# An antibody Fv against a halobacterial ArsR-type domain

The binder covers a mostly helical surface of an HTH ArsR-type domain-containing protein from Halobacteria. A hydrophobic patch there lies beside a charged ridge, where a helix ends and turns into a short strand. All structures and binding outcomes here are computed predictions, not measurements.

Target sequence: MAAETAHTTPDPDEKDLEQYVDQRLFNDSMGTLADHTARKAALGDERRYAILFLLWEREEVARKELAAAIDDDSFDLSHHLGELVDVGLVARVGAPEDGDGRQTFYKITHLGCQEVDADFRNITGSDPSQ

Starting Fv: VH: QVQLQESGPGLVKPSETLSLTCTVSGFSVNILFWHWVRQAPGKGLEWLGVIFGSIIKFYNTPFTSRLTISVDTSKNQFSLKLSSVTAADTAVYYCARSIRQAFDHWGQGTLVTVSS VL: EIVLTQSPDFQSVTPKEKVTITCRASQSVGSSLHWYQQKPDQSPKLLIKHASTLESGIPSRFSGSGSGTDFTLTINSLEAEDAATYYCQQGRGSPLTFGQGTKLEIK

Predicted structure:
Amino acid sequence: MAAETAHTTPDPDEKDLEQYVDQRLFNDSMGTLADHTARKAALGDERRYAILFLLWEREEVARKELAAAIDDDSFDLSHHLGELVDVGLVARVGAPEDGDGRQTFYKITHLGCQEVDADFRNITGSDPSQ
Amino acid sequence: QVQLQESGPGLVKPSETLSLTCTVSGFSVNILFWHWVRQAPGKGLEWLGVIFGSIIKFYNTPFTSRLTISVDTSKNQFSLKLSSVTAADTAVYYCARSIRQAFDHWGQGTLVTVSS
Amino acid sequence: EIVLTQSPDFQSVTPKEKVTITCRASQSVGSSLHWYQQKPDQSPKLLIKHASTLESGIPSRFSGSGSGTDFTLTINSLEAEDAATYYCQQGRGSPLTFGQGTKLEIK
């Protein structure tokens, strides 16, 4: 083995650690550690979590209805919805088409429901399906 | 366990404001969704509105100009104000909690009569 | 607004009969359809949530089925205490709406 590789390399290889955890937790799933941590990061915003929680309750809501229910000009609804969609916790339903009366809807995904169910149980001590 | 209790005047004059409070015990009013539902005598159930947190509110369409739902976190209460009432607003008023849009806990209900 | 139409409006039933109440939605509500029992001078009581899930503490003679627009509440072997008014409620659309109710009486 080359001495410079064995003795000067060892920046801890983050890929080895992440790969180890990925294999232990996600080996038989379609998910990855990176996807999981991206979802947790998306949920680290109070406003964004509140939107996910609202969709957990109501399952599917029109974009216009969400905007009307939130009376706060500093609330960037489109940004937060985009972040939730990007990590798979929310799905955009219906094409965003203008001119024929179609509306854009947002729906919680199965994964989104699982995240909130787990948090509800951990925070309240109650099973939300009870 | 979770309990909801409505309180407020049982008689309100026409054109005045109906004001009710729901006291929640056994669970934080800051979590989940809190609703007002009413039932006119001998009639069915009518959803009025819901509050989540202090800023997210949905009102049934006929009530958007007259109805205010609010939360008092320090007392673990949420409240209803319905302005410009008429005899048509005479009903039993219920507060209720929902989980995924199913009303799993209800108050006992309070009759409010609108009469001169 | 999603209109829920229940059938029948009223039914007089004999104990131990099987009773079926229907709820039809004017547009799809998926599985977001819930059933309540209300006895005179009492608040509504959740029986079935999400079309078919029995609420904790509710007797197993109650069951729910359906999805989309057509839903059914079934009481297998009716008991005297089941005399009440039954309501369906949808949670898919805003505003939340209830059916007009079905009153069951004991013969």
């Amino acid at each position: 083995m080359a001495a410079e590789t064995a003795h000067t390399t060892p920046d801890p290889d983050e890929k080895d650690l992440e790969q180890y955890v990925d294999q232990r937790l996600f080996n038989d799933s379609m998910g990855t550690l990176a996807d999981h941590t991206a979802r947790k990061a998306a949920l680290g915003d109070e406003r964004r979590y509140a939107i996910l929680f609202l969709l957990w309750e109501r399952e599917e809501v029109a974009r216009k209805e969400l905007a009307a229910a939130i009376d706060d000009d500093s609330f960037d609804l489109s940004h937060h919805l985009g972040e939730l969609v990007d990590v798979g916790l929310v799905a955009r339903v219906g094409a965003p088409e203008d001119g024929d009366g179609r509306q854009t809807f947002y729906k919680i995904t199965h994964l989104g429901c699982q995240e909130v169910d787990a948090d509800f149980r951990n925070i309240t001590g109650s099973d939300p399906s009870q | 366990q979770v309990q909801l209790q409505e309180s407020g005047p049982g008689l309100v004059k026409p054109s005045e404001t109906l004001s009710l409070t729901c006291t929640v015990s056994g669970f934080s009013v800051n979590i989940l969704f809190w609703h007002w539902v009413r039932q006119a005598p001998g009639k069915g159930l009518e959803w009025l509105g819901v509050i989540f947190g202090s800023i997210i509110k949905f009102y049934n369409t006929p009530f958007t100009s007259r109805l205010t739902i609010s939360v008092d976190t320090s007392k673990n209460q949420f409240s209803l104000k319905l302005s410009s009432v008429t005899a048509a607003d005479t009903a039993v008023y219920y507060c209720a909690r929902s989980i995924r849009q199913a009303f799993d806990h209800w108050g006992q209900g309070t009759l409010v009569t609108v009469s001169s | 607004e999603i209109v829920l139409t229940q059938s029948p409006d009223f039914q007089s039933v004999t104990p131990k009969e099987k009773v079926t109440i229907t709820c039809r939605a004017s547009q799809s509500v998926g599985s977001s359809l819930h059933w309540y029992q209300q006895k005179p001078d009492q608040s509504p009581k959740l029986l079935i949530k999400h079309a078919s899930t029995l609420e904790s503490g509710i007797p197993s003679r109650f069951s729910g089925s359906g999805s989309g627009t057509d839903f059914t509440l079934t009481i297998n072997s009716l008991e005297a205490e089941d005399a009440a008014t039954y309501y369906c409620q949808q949670g898919r659309g805003s505003p939340l709406t209830f059916g007009q109710g079905t009153k069951l009486e004991i013969k």

H: and L: mark the binder's heavy and light chains, and unprefixed residues belong to the target. Numbering is sequential along each chain.

## Where CDR-H2 meets CDR-L3

Changing H:Phe58 to Leu, H:Ile99 to Val and L:Ser94 to Ala is predicted to make the starting design far less potent. Originally, H:Phe58 lies against Leu54, Arg58, Glu65 and Ala69, H:Ile99 touches Trp56, and L:Ser94 hydrogen-bonds to Arg58 and Glu65. The variant cannot be placed reliably, so its contacts offer no explanation. The starting design remains the current lead.

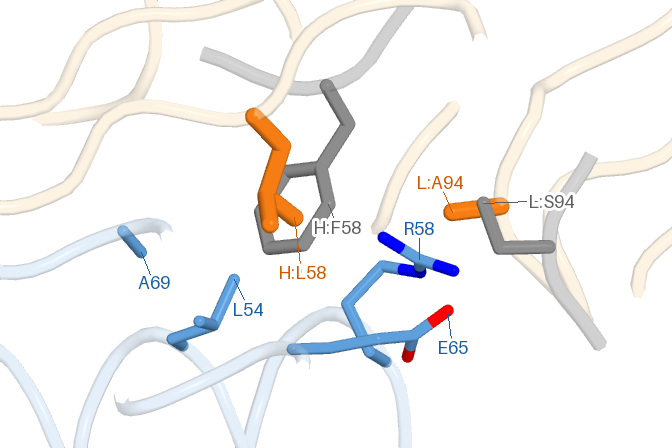
H:Phe58 to Leu and L:Ser94 to Ala, with old side chains gray, new ones orange, and target residues Leu54, Arg58, Glu65 and Ala69 blue. Dashes in these pictures mark polar contacts in a single prediction; the discussion ignores those that don't recur across predictions.

For H:Phe58 to Leu with L:Arg92 to Tyr and L:Pro95 to His, predicted binding is up. The smaller H:Leu58 keeps Leu54 and Ala69. Where the arginine only grazed the target, L:Tyr92 rests against Glu59 and Glu60 and hydrogen-bonds to the latter. L:His95 brushes Arg58 and Glu65, whereas proline had no steady contact. The tyrosine is a plausible source of the gain, though it is not isolated. All three substitutions carry forward.

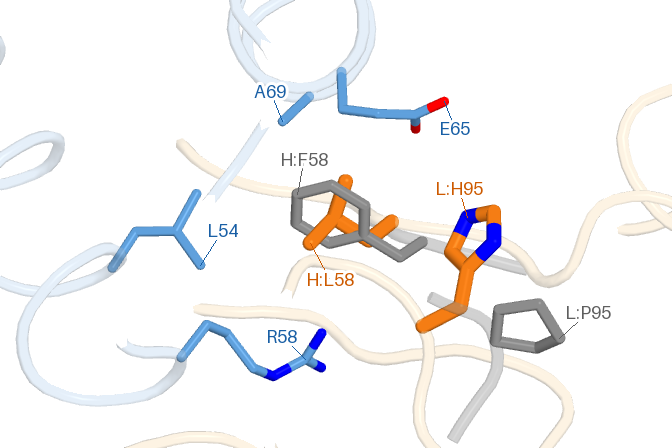
H:Phe58 to Leu and L:Pro95 to His beside Leu54, Arg58, Glu65 and Ala69.

## Around Glu57 and Arg58

With H:His35 to Leu, H:Arg100 to Leu and L:Gly91 to Tyr, the computed outlook is strongly negative, and no dependable pose emerges. In the current lead, H:Arg100 lies along Trp56 and forms a salt bridge with Glu59, which leucine cannot make. The other two positions skim Glu57 and Arg58, where a tyrosine may lack room. Either lost charge or crowding could contribute.

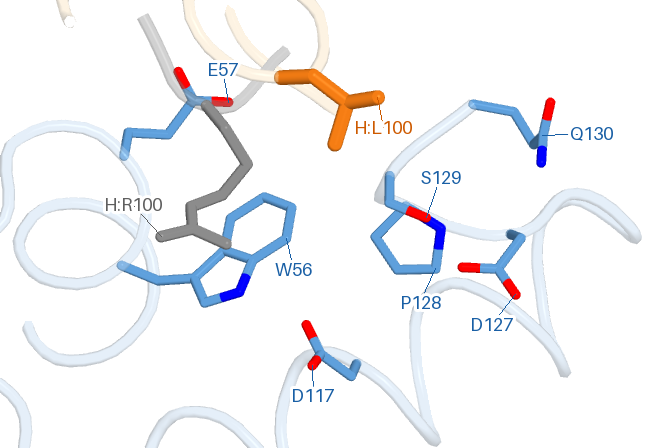
H:Arg100 to Leu with Trp56, Glu57, Asp117 and the target's tail from Asp127 to Gln130.

L:Leu96 to Lys alone is expected to leave the binder far less potent. The leucine sits against Arg58, so lysine would put two positive charges together. That repulsion is an inference, since the variant has no trustworthy placement.

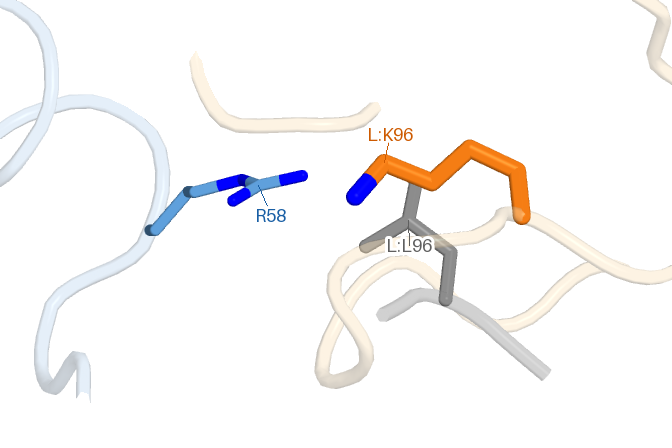
L:Leu96 to Lys next to Arg58.

The prediction for L:Ser94 to Gln is that binding falls sharply. The serine fits against Glu65 while its backbone hydrogen-bonds to Arg58. Glutamine may be too long for this spot, though the uncertain pose cannot confirm it.

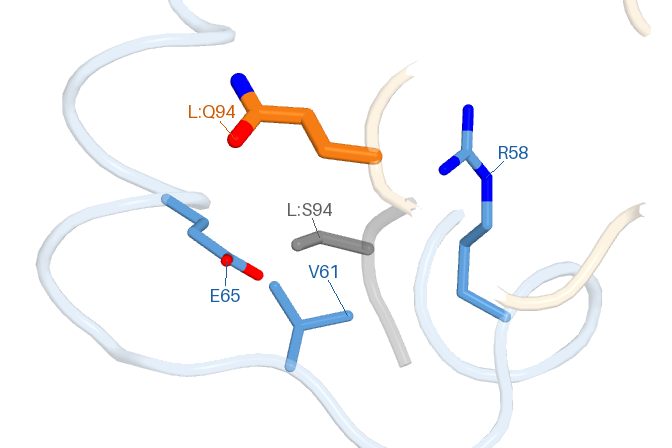
L:Ser94 to Gln among Arg58, Val61 and Glu65.

## The Leu54 patch and neighbouring Glu65

For H:Ile56 to Asp, H:Leu58 to Tyr and H:Ile99 to Asn, the modelled outlook is very poor. In the current lead, H:Ile56 covers Ala50, Leu54 and Ile70, H:Leu58 covers Leu54 and Ala69, and H:Ile99 meets Phe120 and Pro128. Burying polar groups against these residues would cost hydration with little return, which may be why no convincing complex forms.

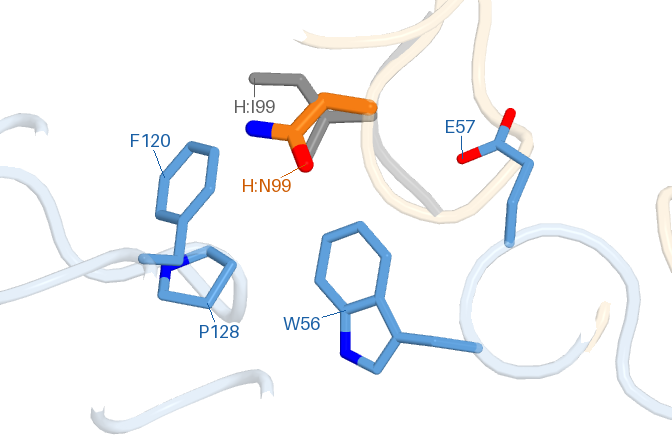
H:Ile99 to Asn, laid onto the earlier design's pose, with Trp56, Glu57, Phe120 and Pro128.

L:Ser94 to Ala by itself is predicted to make the binder far more potent, and this variant becomes the current lead. Alanine keeps both the backbone bond to Arg58 and the contact with Glu65. Nearby, L:Ser32 and the L:Tyr92 backbone gain hydrogen bonds to Glu59, and H:Ile56 reaches Ala69, although L:Gly93 loses a backbone bond to Arg58. The hydroxyl appears dispensable, and a small nonpolar group may let the loop settle better. The same substitution appeared in the first variant, so that loss probably reflects H:Ile99 to Val or the different surrounding sequence.

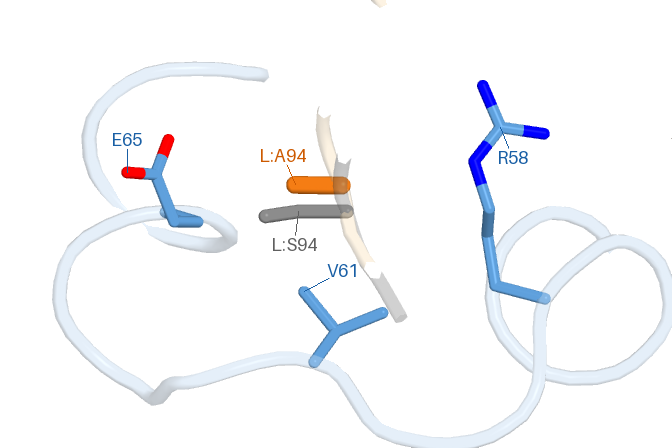
L:Ser94 to Ala among Arg58, Val61 and Glu65.

With H:Phe52 to Val, H:Lys57 to Asp and L:Ser32 to Asn, computed binding is steeply down, and the pose is unresolved. Valine probably cannot span Ala50 and Phe53 as the ring does. H:Lys57 bonds to Ala69 through its backbone, which aspartate could also do, but a negative charge may suit this acidic target poorly. Asparagine might also disturb the bond from L:Ser32 to Glu59.

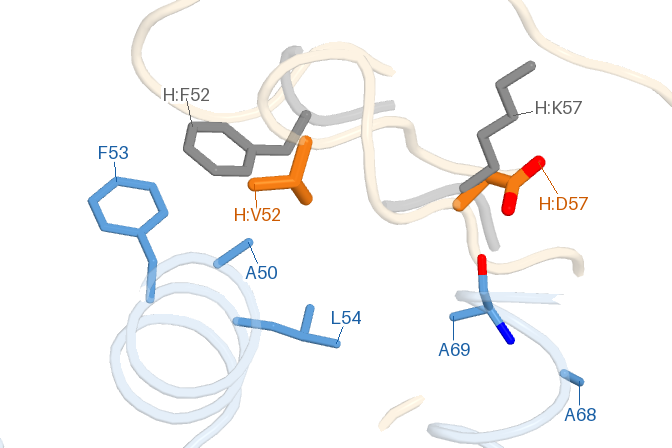
H:Phe52 to Val and H:Lys57 to Asp with Ala50, Phe53, Leu54, Ala68 and Ala69.

## The CDR-H2 and CDR-H3 loops

The predicted outlook for H:Gly53 to Ser, H:Gln101 to Gly and L:Ser31 to Lys is positive, and all three join the current lead. H:Gly101 keeps its backbone bond to Glu57 but gives up glutamine's side-chain bonds to Glu57 and Glu59. The other two positions make no lasting contact before or after. L:Gly93 regains its bond to Arg58, while H:Arg100 and L:Tyr92 lose bonds to the target's backbone. These contacts do not explain the improvement.

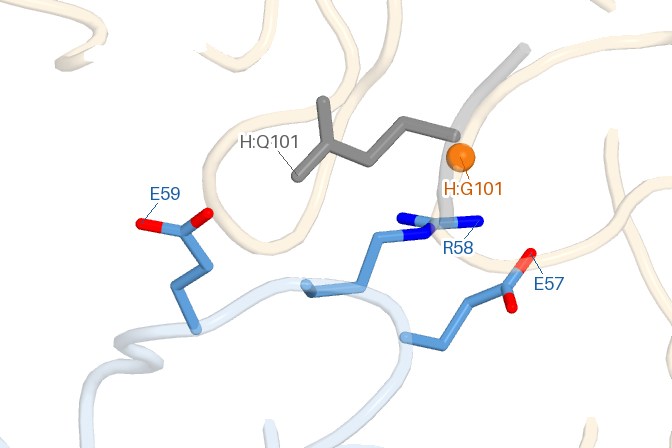
H:Gln101 to Gly beside Glu57, Arg58 and Glu59.

H:Ile56 to Phe, H:Ile99 to Phe and L:Gly93 to Asn together are expected to weaken binding greatly. H:Phe56 reaches Arg47 but leaves Leu54 and Ala69, while H:Leu32 and H:Phe52 both come off Phe53. H:Phe99 adds Trp56 and Pro128 to its Phe120 contact, and L:Asn93 keeps only part of glycine's bonding to Arg58. The added bulk seems to make new contacts at the expense of the central packing.

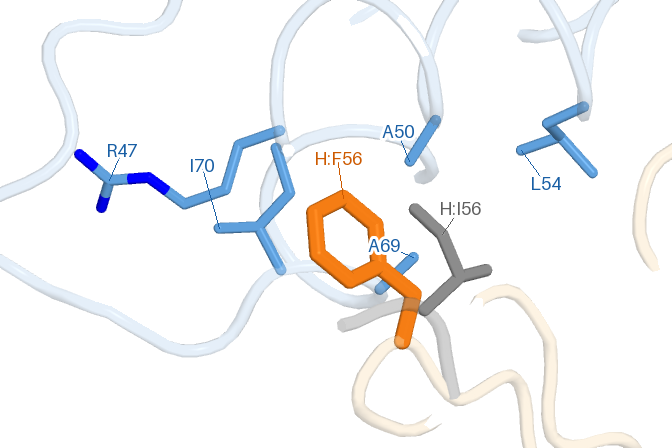
H:Ile56 to Phe with Arg47, Ala50, Leu54, Ala69 and Ile70.

## The acidic turn and the target's tail

For L:Tyr92 back to Arg, predicted binding is about flat. Salt bridges to Glu59 and Glu60 replace the tyrosine's packing and hydrogen bond, apparently an even trade. Tyrosine stays in the current lead, but this result cautions against crediting it alone for the earlier gain.

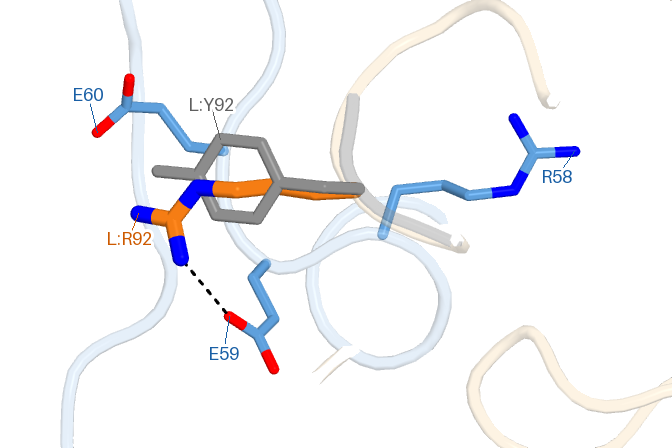
L:Tyr92 to Arg beside Arg58, Glu59 and Glu60.

With H:Arg100 to Tyr, L:Lys49 to Gln and L:Tyr92 to Ser, the computed outlook is negative. H:Tyr100 retains Trp56 and Glu57 and adds Pro128 and a hydrogen bond to Asp117. However, the framework residue L:Gln49 loses lysine's bond to the Gln130 backbone, and L:Ser92 makes only a backbone bond to Glu59 where tyrosine covered both glutamates. The light-chain losses may outweigh the new contacts.

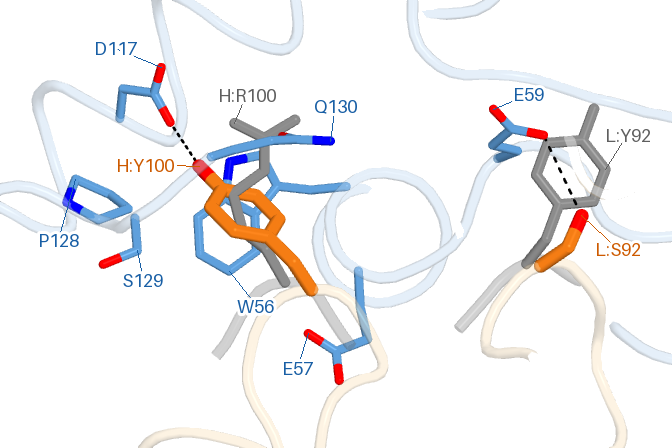
H:Arg100 to Tyr and L:Tyr92 to Ser with Trp56, Glu57, Glu59, Asp117 and Pro128 to Gln130.

H:Ser98 to Asn, L:Ser32 to Lys and L:Lys49 to Thr are predicted to render the binder far less potent. Their respective hydrogen bonds to Glu57, Glu59 and Gln130 all disappear, although H:Arg100 gains a salt bridge to Asp117. L:Lys32 merely leans on Glu59, suggesting that opposite charge helps little without suitable geometry.

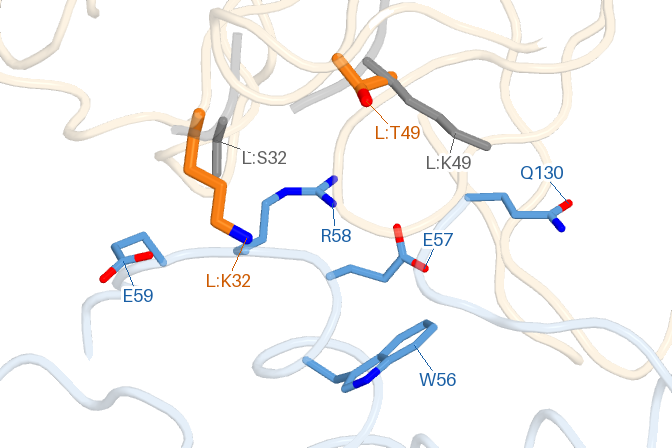
L:Ser32 to Lys and L:Lys49 to Thr with Trp56, Glu57, Arg58, Glu59 and Gln130.

## Between Ala50 and Ile70

For H:Ile56 to Met, modelled binding is down. Methionine keeps Ala50, Ala69 and Ile70 but loses Leu54. As in the variant carrying H:Phe56, H:Phe52 picks up Leu54, and both it and H:Leu32 lose Phe53. Isoleucine's compact, branched shape therefore seems to matter beyond its hydrophobicity, and it is retained.

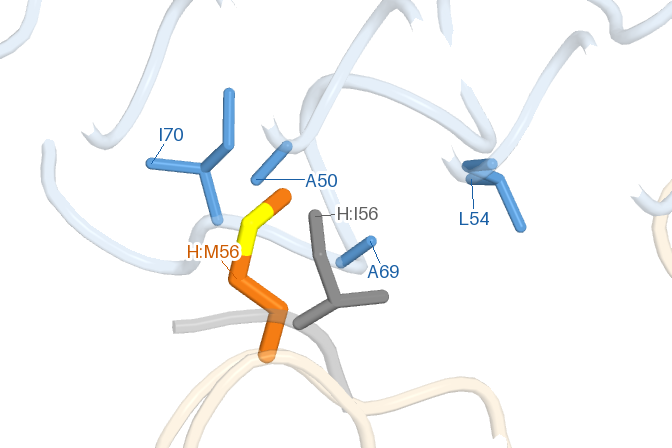
H:Ile56 to Met among Ala50, Leu54, Ala69 and Ile70.

## The whole interface

The best design combines H:Gly53 to Ser, H:Phe58 to Leu, H:Gln101 to Gly, L:Ser31 to Lys, L:Arg92 to Tyr, L:Ser94 to Ala and L:Pro95 to His. Its interface is confidently modelled, and it is predicted to bind far better than the start.

Final Fv: VH: QVQLQESGPGLVKPSETLSLTCTVSGFSVNILFWHWVRQAPGKGLEWLGVIFSSIIKLYNTPFTSRLTISVDTSKNQFSLKLSSVTAADTAVYYCARSIRGAFDHWGQGTLVTVSS VL: EIVLTQSPDFQSVTPKEKVTITCRASQSVGKSLHWYQQKPDQSPKLLIKHASTLESGIPSRFSGSGSGTDFTLTINSLEAEDAATYYCQQGYGAHLTFGQGTKLEIK

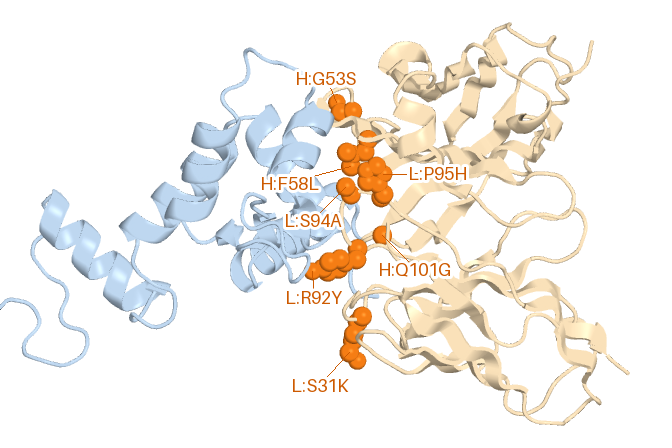
The final complex, with the target pale blue, the binder pale orange and the substituted side chains as orange spheres.

The predictions favor a closely fitted hydrophobic cover over Ala50, Phe53, Leu54, Ala69 and Ile70: aromatic rings at H:Phe33 and H:Phe52, and aliphatic side chains at H:Leu32, H:Ile56 and H:Leu58. H:Ile99 extends that cover to Phe120.

Along the charged ridge, they favor backbone hydrogen bonds and small residues. H:Ser98 and H:Gly101 meet Glu57, L:Ser32 meets Glu59, and L:Gly93 and L:Ala94 meet Arg58, with the alanine giving the clearest single gain. Nonpolar L:Leu96 suits Arg58, either L:Tyr92 or an arginine there suits Glu59 and Glu60, and L:Lys49 reaches the tail.

Single substitutions argue against lysine at L:96, glutamine at L:94 and methionine at H:56. With less certainty, the combined variants argue against polar or oversized residues on the hydrophobic patch, and against enlarging the serines that bond to the ridge.